The target is a bacterial PTS EIIA type-2 domain-containing protein.

Target sequence: MLMKIYQYLQPENIYLDVPLDDKDAVLWFVAEAFASKGVVKDSTLLYEGMKQREETMSTGIGHGIGIPHAASNETSRPALVLVRLLRAVNFDSIDGKPVKIVLALVVPGEKVDTHLQMLAGVARLCQNPDFVNIVNAASDSSALGKQIENLEEATTLL

Starting minibinder: MSKELEKELEKWFERLEKIIKKTGFKNAKFILISYEVQDLVNDDQSDEVLEKIIEFLKEFLKENQ

Predicted structure:
């Protein structure tokens, strides 16, 4: 089944032009963003989970995109945060290029099916060059959320 | 872990690895999913988890032809 992820990207989960200096600052920012929305209670635990995942293999998948993610026992549903950075940062990406778009994911612990489906859906969207162009051109989180919905609904394959 | 499920998982994982070799690093979603599958199997080798991973791989590889 192809997961559509636009429903997890409401305007309050989209942050534009965030000034962060490195990968570690990015992981802290998204962990704190998830905690501020009540997705997790312990932002430090979430940050550490994301950091450990990054150390095994970077989630910088190319095209200026990073997908930091972790499982958490503090949530029962997947959650997403989209961040466009003010400046691209080094993420040790597979293609050697810096990351400017961060799509962070938290999934419930021990839900293997949900974990893989969400990650596959996120990765598929992030490899679509139209998605990258839409995010880079956005001036407004509500408009961006709608554009992402339209993009996902317009194609059976992203 | 049952031997039947282990063989089934290896079969589907080998298909994924062949796609990665053919495309290299140009299609990172396969590389990312390969890494996540390995991590999940290393964490939990129960028949329930393996069955879920196998069904995911079947669908994932079908939808990405």
């Amino acid at each position: 089944m192809l997961m559509k992820i636009y429903q997890y990207l409401q305007p309050e989960n989209i942050y534009l032009d965030v000034p962060l200096d490195d990968k570690d600052a990015v992981l802290w920012f998204v962990a704190e963003a998830f905690a501020s929305k009540g997705v997790v209670k312990d932002s430090t635990l979430l940050y550490e989970g994301m950091k450990q995942r990054e150390e095994t293999m970077s989630t910088g998948i190319g095209h200026g995109i990073g997908i930091p993610h972790a499982a958490s026992n503090e949530t029962s549903r997947p959650a997403l945060v989209l961040v466009r950075l003010l400046r691209a940062v080094n993420f040790d990406s597979i293609d050697g290029k810096p990351v400017k778009i961060v799509l962070a994911l938290v999934v419930p612990g021990e839900k293997v099916d949900t974990h893989l489906q969400m990650l596959a859906g996120v990765a598929r969207l992030c490899q679509n060059p139209d998605f990258v162009n839409i995010v880079n051109a956005a001036s407004d989180s509500s408009a961006l959320g709608k554009q992402i919905e339209n993009l996902e609904e317009a194609t059976t394959l992203l | 872990m049952s031997k039947e499920l282990e063989k089934e998982l290896e079969k589907w994982f080998e298909r994924l690895e062949k796609i990665i070799k053919k495309t290299g690093f140009k299609n990172a979603k396969f590389i990312l999913i390969s890494y996540e599958v390995q991590d999940l199997v290393n964490d939990d080798q129960s028949d329930e988890v393996l069955e879920k991973i196998i069904e995911f791989l079947k669908e994932f590889l079908k939808e990405n032809q």

Every structure and binding effect described here is a computer prediction rather than a measurement.

## Design 1

What does V49N, in the binder's third helix, do? It brings a predicted gain and becomes the incumbent, the best design so far and the base for further substitutions. Valine rests against target V112, while asparagine only grazes it. Binder E36, L40 and K52 pick up contacts with target L116, H115 and V112, respectively, so the benefit may be indirect.

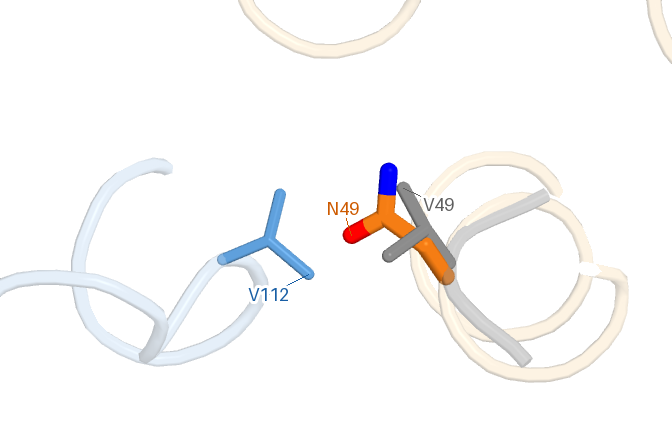
V49N beside target V112, with the old side chain gray, the new one orange and the target's residues blue. Throughout, dashed lines are the polar contacts of just the one model drawn; a bond that most other predictions lack is treated as absent in the text.

## Design 2

How does the binder fare with N27D in a loop and E36Q in helix 2? Predicted affinity is far lower. Position 27 keeps its hydrogen bond to target Q127. Neutral Q36 still bonds to target H69, but loses glutamate's salt bridge to R53 and hydrogen bond to H115. That is the likelier cause, though the pairing prevents a firm verdict.

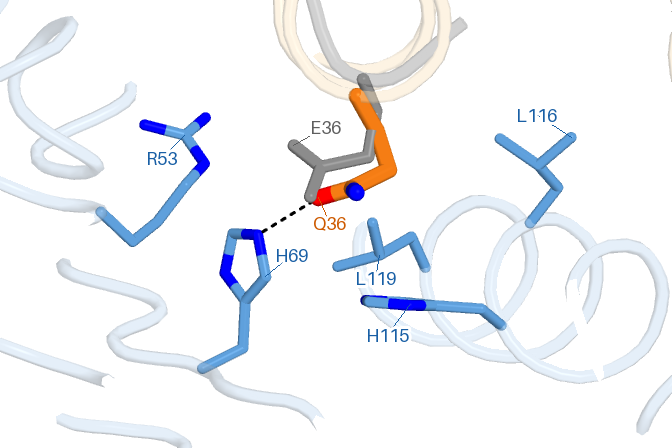
E36Q among target R53, H69, H115, L116 and L119.

## Design 3

What about K29R in helix 2, F56Y and E59Y in helix 3, and E63Q in the tail? The result is a large predicted loss. In the incumbent, K29 lies against target Q127 and F56 against L116, Q117 and A120, while E59 and E63 are peripheral. A hydroxyl at 56 may suit that largely nonpolar patch poorly, but the variant cannot be placed reliably, so its contacts are unknown.

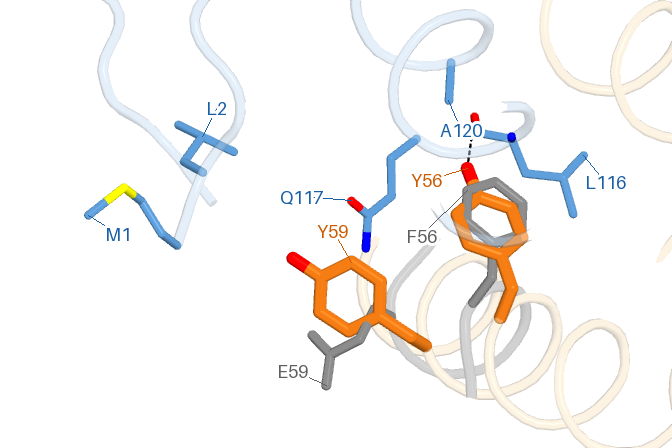
F56Y and E59Y with target M1, L2, L116, Q117 and A120.

## Design 4

What happens when helix 3 takes K52I and F56M? The design comes out far behind in the prediction, with no trustworthy bound arrangement. Previously, K52 leaned on target V112 and D113, and F56 covered the patch around L116. Flexible methionine may be a poor stand-in for a flat ring, although either substitution could be responsible.

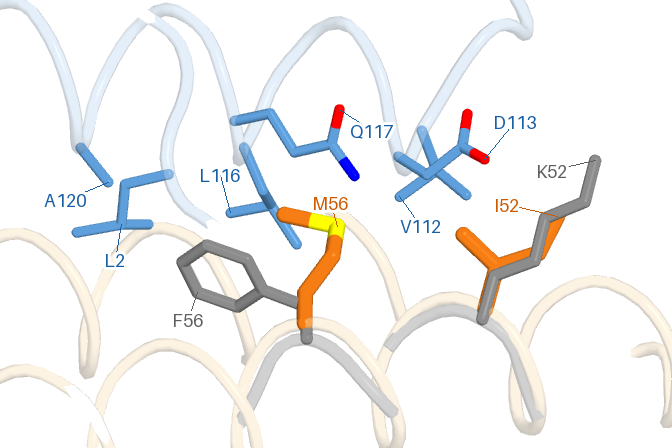
F56M and K52I, laid onto the earlier design's pose, with target L2, V112, D113, L116, Q117 and A120.

## Design 5

Where do E36K in helix 2 and E63T in the tail lead? The predicted effect is strongly negative, and the binder's placement becomes uncertain. E63 had only glancing contacts, whereas E36 paired with target R53. Putting a positive lysine by that arginine plausibly turns attraction into repulsion.

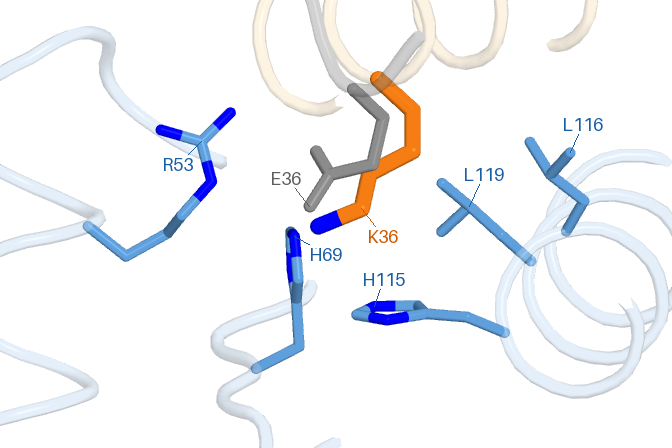
E36K with target R53, H69, H115, L116 and L119.

## Design 6

Does D39N, in helix 2, make a difference? Predicted affinity is about the same, and the incumbent stays. Aspartate skims target R53 and T56, and asparagine skims only R53, suggesting that this charge contributes little.

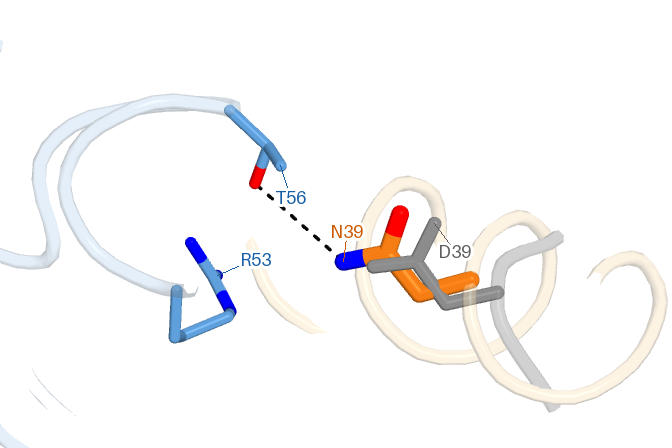
D39N near target R53 and T56.

## Design 7

How do K29Q and Y35H, both in helix 2, play out? They come out ahead in the prediction and are carried forward. Q29 keeps lysine's contact with target Q127 and adds a hydrogen bond to it. H35 retains tyrosine's contact with target M57 while touching and hydrogen bonding to T56. Binder L32 also meets target I61. Both new side chains seem well matched to neutral polar partners, but their contributions cannot be separated.

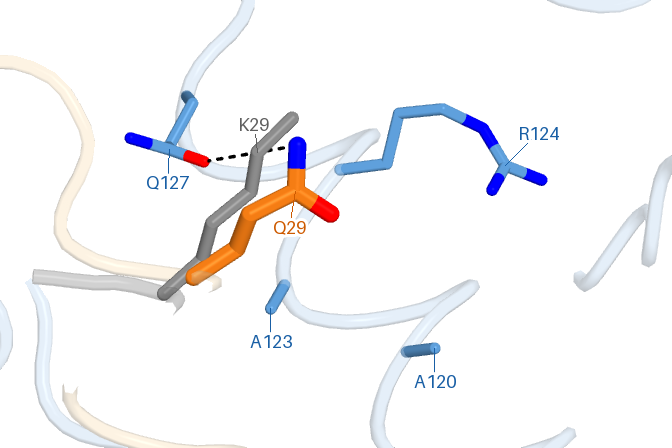
K29Q with target A120, A123, R124 and Q127.

## Design 8

What comes of L40I in helix 2? It underperforms in silico. Leucine reaches target V112, H115 and L116, whereas isoleucine misses H115, and binder K52 and I53 lose contact with V112. Since both side chains are hydrophobic and equal in size, branching nearer the backbone probably fits less well.

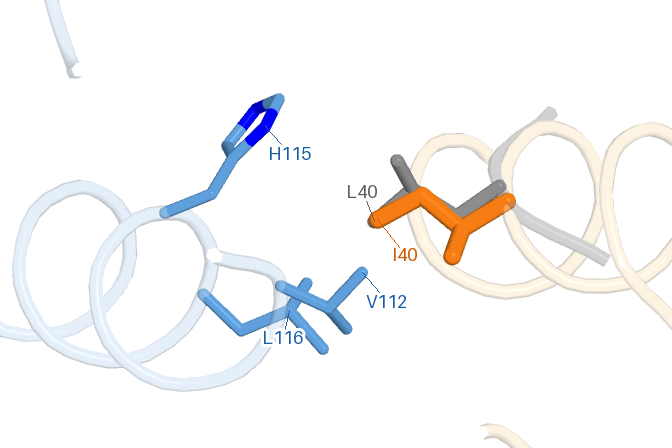
L40I against target V112, H115 and L116.

## Design 9

What if F13M in helix 1, N27D in a loop, D39N in helix 2 and K52R in helix 3 arrive together? Predicted affinity is higher, and all four enter the incumbent. N39 now hydrogen bonds to target T56, and R52 trades lysine's contact with target V112 for a hydrogen bond to the E110 backbone.

These bonds may outweigh the losses: position 27 gives up its bond to target Q127, and binder L32 and E63 part from target I61 and M1. Position 13 has no lasting target contact either way. No single substitution can claim the gain, and D39N alone was neutral earlier.

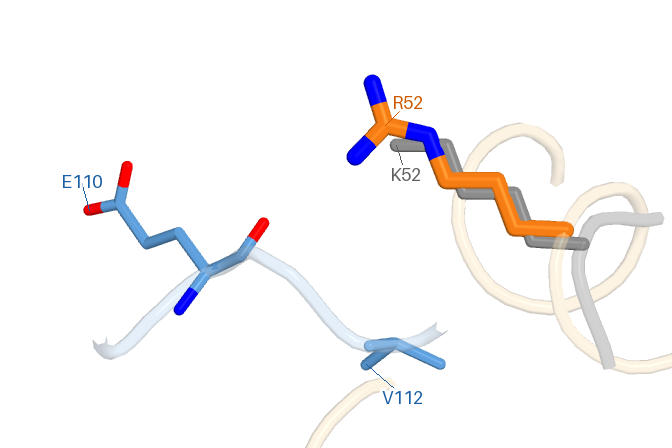
K52R with target E110 and V112.

## Design 10

How does E36Q in helix 2 combine with E59D and F60I in helix 3 and E63K in the tail? The predicted loss is large, and no dependable complex emerges. The incumbent's E59 bonds to the backbone of target M1, F60 sits on A120, and E63 brushes L158. Removing E36's charge, and with it the salt bridge to target R53, is again a suspect, though the other changes may contribute.

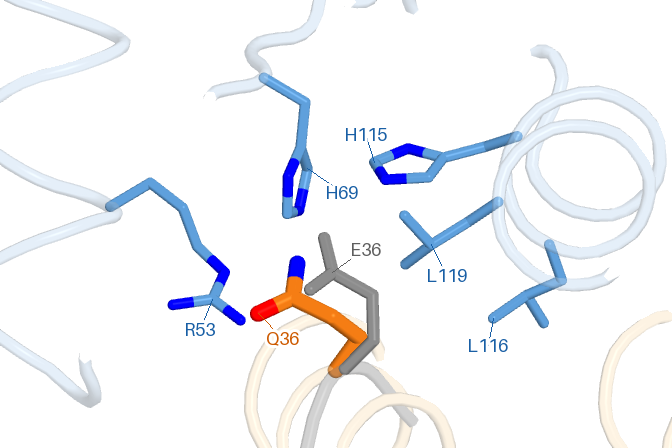
E36Q, laid onto the earlier design's pose, with target R53, H69, H115, L116 and L119.

## Design 11

What do Q45G, in the loop before helix 3, and E63D, in the tail, bring? The predicted effect is positive, and both are kept. Neither new residue holds a steady target contact; before, Q45 had none and E63 only grazed target L158. Binder N49, R52 and I53 gain contacts with target V112, D113 and L116, respectively. A more flexible loop might let helix 3 settle, but the substituted residues' own contacts do not explain the gain.

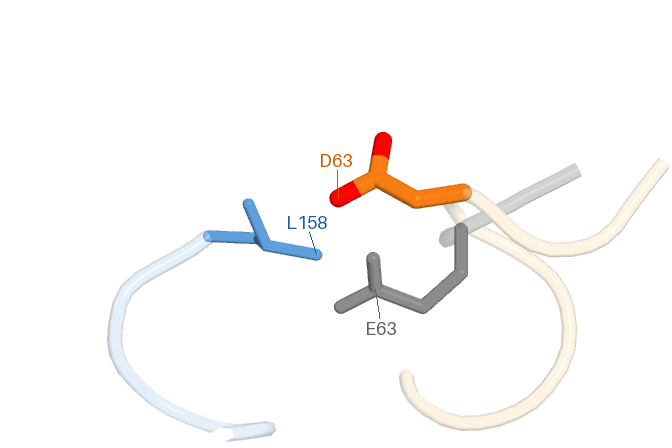
E63D near target L158.

## Design 12

How does helix 3 respond to N49M? The design comes out behind in the prediction. Methionine touches target V112, as asparagine does. Binder E36 gains packing with target R53 but loses it with H115 and L116, and binder L40 also loses H115. With valine and methionine both trailing asparagine, a small polar residue here may help its neighbors seat properly.

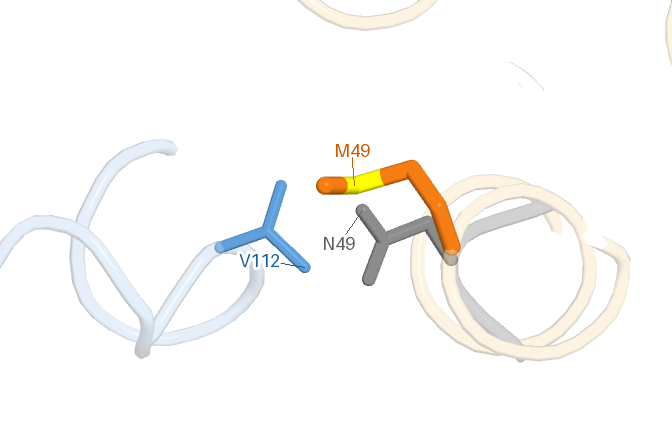
N49M beside target V112.

## Design 13

What is the net effect of K26R in a loop, A28R and L40I in helix 2, and F60L in helix 3? It is a predicted loss. Position 26 remains marginal to target Q127. R28 exchanges alanine's contact with target I61 for one with I94 and a salt bridge to D95. However, I40 again misses target H115, L60 only skims A120 where phenylalanine sat firmly, and binder F25, R52 and I53 shed contacts. The new salt bridge apparently cannot offset the poorer packing.

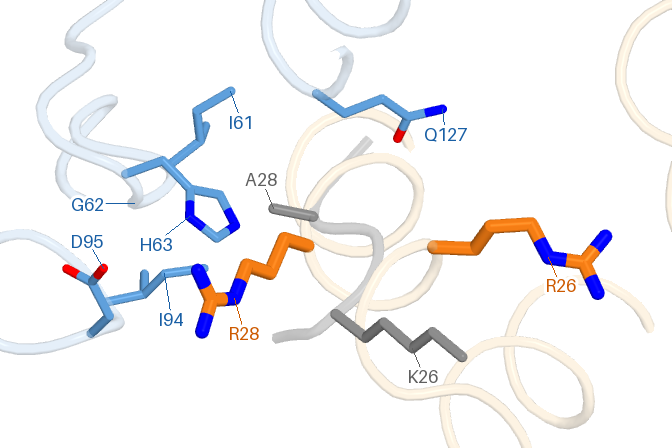
A28R and K26R with target I61, G62, H63, I94, D95 and Q127.

## Design 14

Does L32I, in helix 2, shift the balance? The prediction is essentially level, so leucine stays. Isoleucine contacts target T59 and I67 instead of L119, seemingly an even exchange of hydrophobic packing.

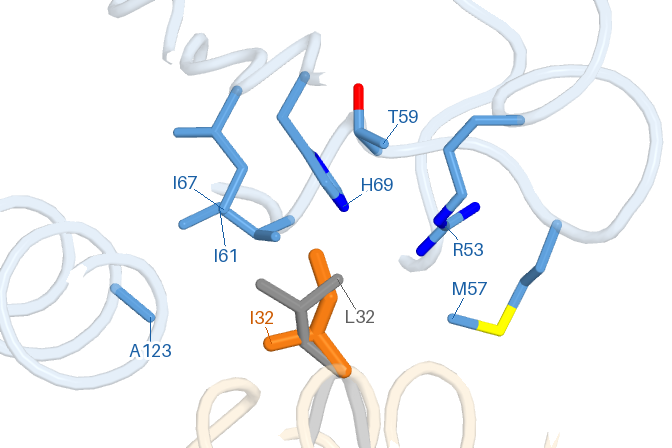
L32I with target R53, M57, T59, I61, I67, H69 and A123.

## Design 15

What follows from F60K in helix 3? The design underperforms by a wide margin in silico. A ring resting on target A120 gives way to a positive charge near target R124. Binder I33 also loses its packing with target L119, as does E36 with H115 and L116. Repulsion and lost hydrophobic cover probably act together.

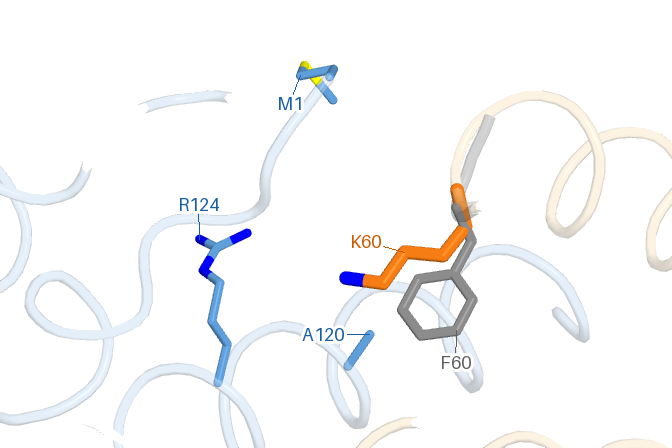
F60K with target M1, A120 and R124.

## Design 16

Does S2D, at the start of helix 1, matter? Predicted affinity is practically unchanged, and the incumbent stands. Neither serine nor aspartate makes a lasting contact with the target.

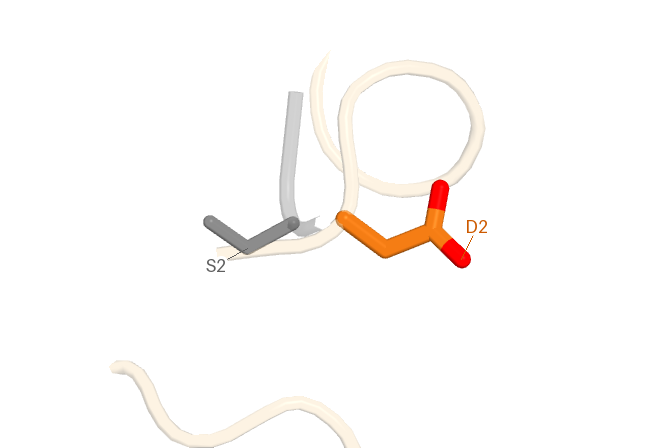
S2D, with no target residue close enough to be drawn.

## What the predictions favor

The best overall is design 11, far ahead of the start in predicted affinity. It carries F13M, N27D, K29Q, Y35H, D39N, Q45G, V49N, K52R and E63D.

Final sequence: MSKELEKELEKWMERLEKIIKKTGFKDAQFILISHEVQNLVNDDGSDENLERIIEFLKEFLKDNQ

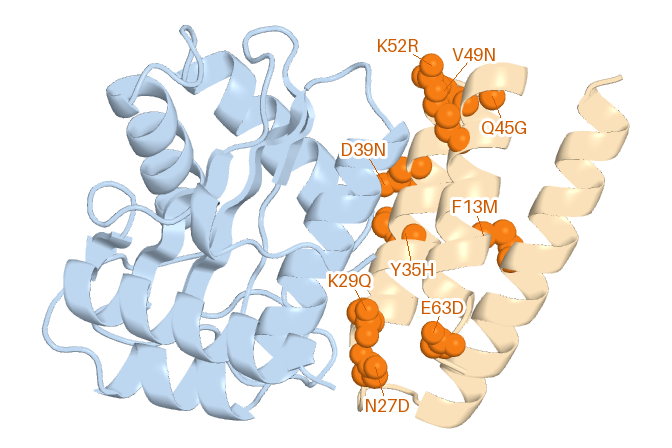
The whole final complex, with the target pale blue, the binder pale orange and side chains that differ from the start as orange spheres.

The predictions favor a charged anchor within a hydrophobic face formed by helices 2 and 3. Binder E36 supplies the anchor, linking to target R53, H69 and H115. Every design that replaces it falls far behind, though always with other substitutions present.

Around it, binder I33, V37, L40, I53, F56 and F60 cover the target helix from V112 to A120, while binder F25, A28 and I31 meet target I94, I61 and M57. Leucine is preferred to isoleucine at 40, whereas 32 accepts either. Phenylalanine appears the safest choice at 56 and 60.

At the edges, the favored designs use polar side chains: asparagine at 49, H35 and N39 bonding to target T56, and R52 beside target V112 and D113. Of these, only N49 shows a predicted gain on its own.

The predictions argue against neutralizing or reversing the charge at 36, placing lysine at 60 near target R124, using valine or methionine at 49, and giving up close packing for a new salt bridge.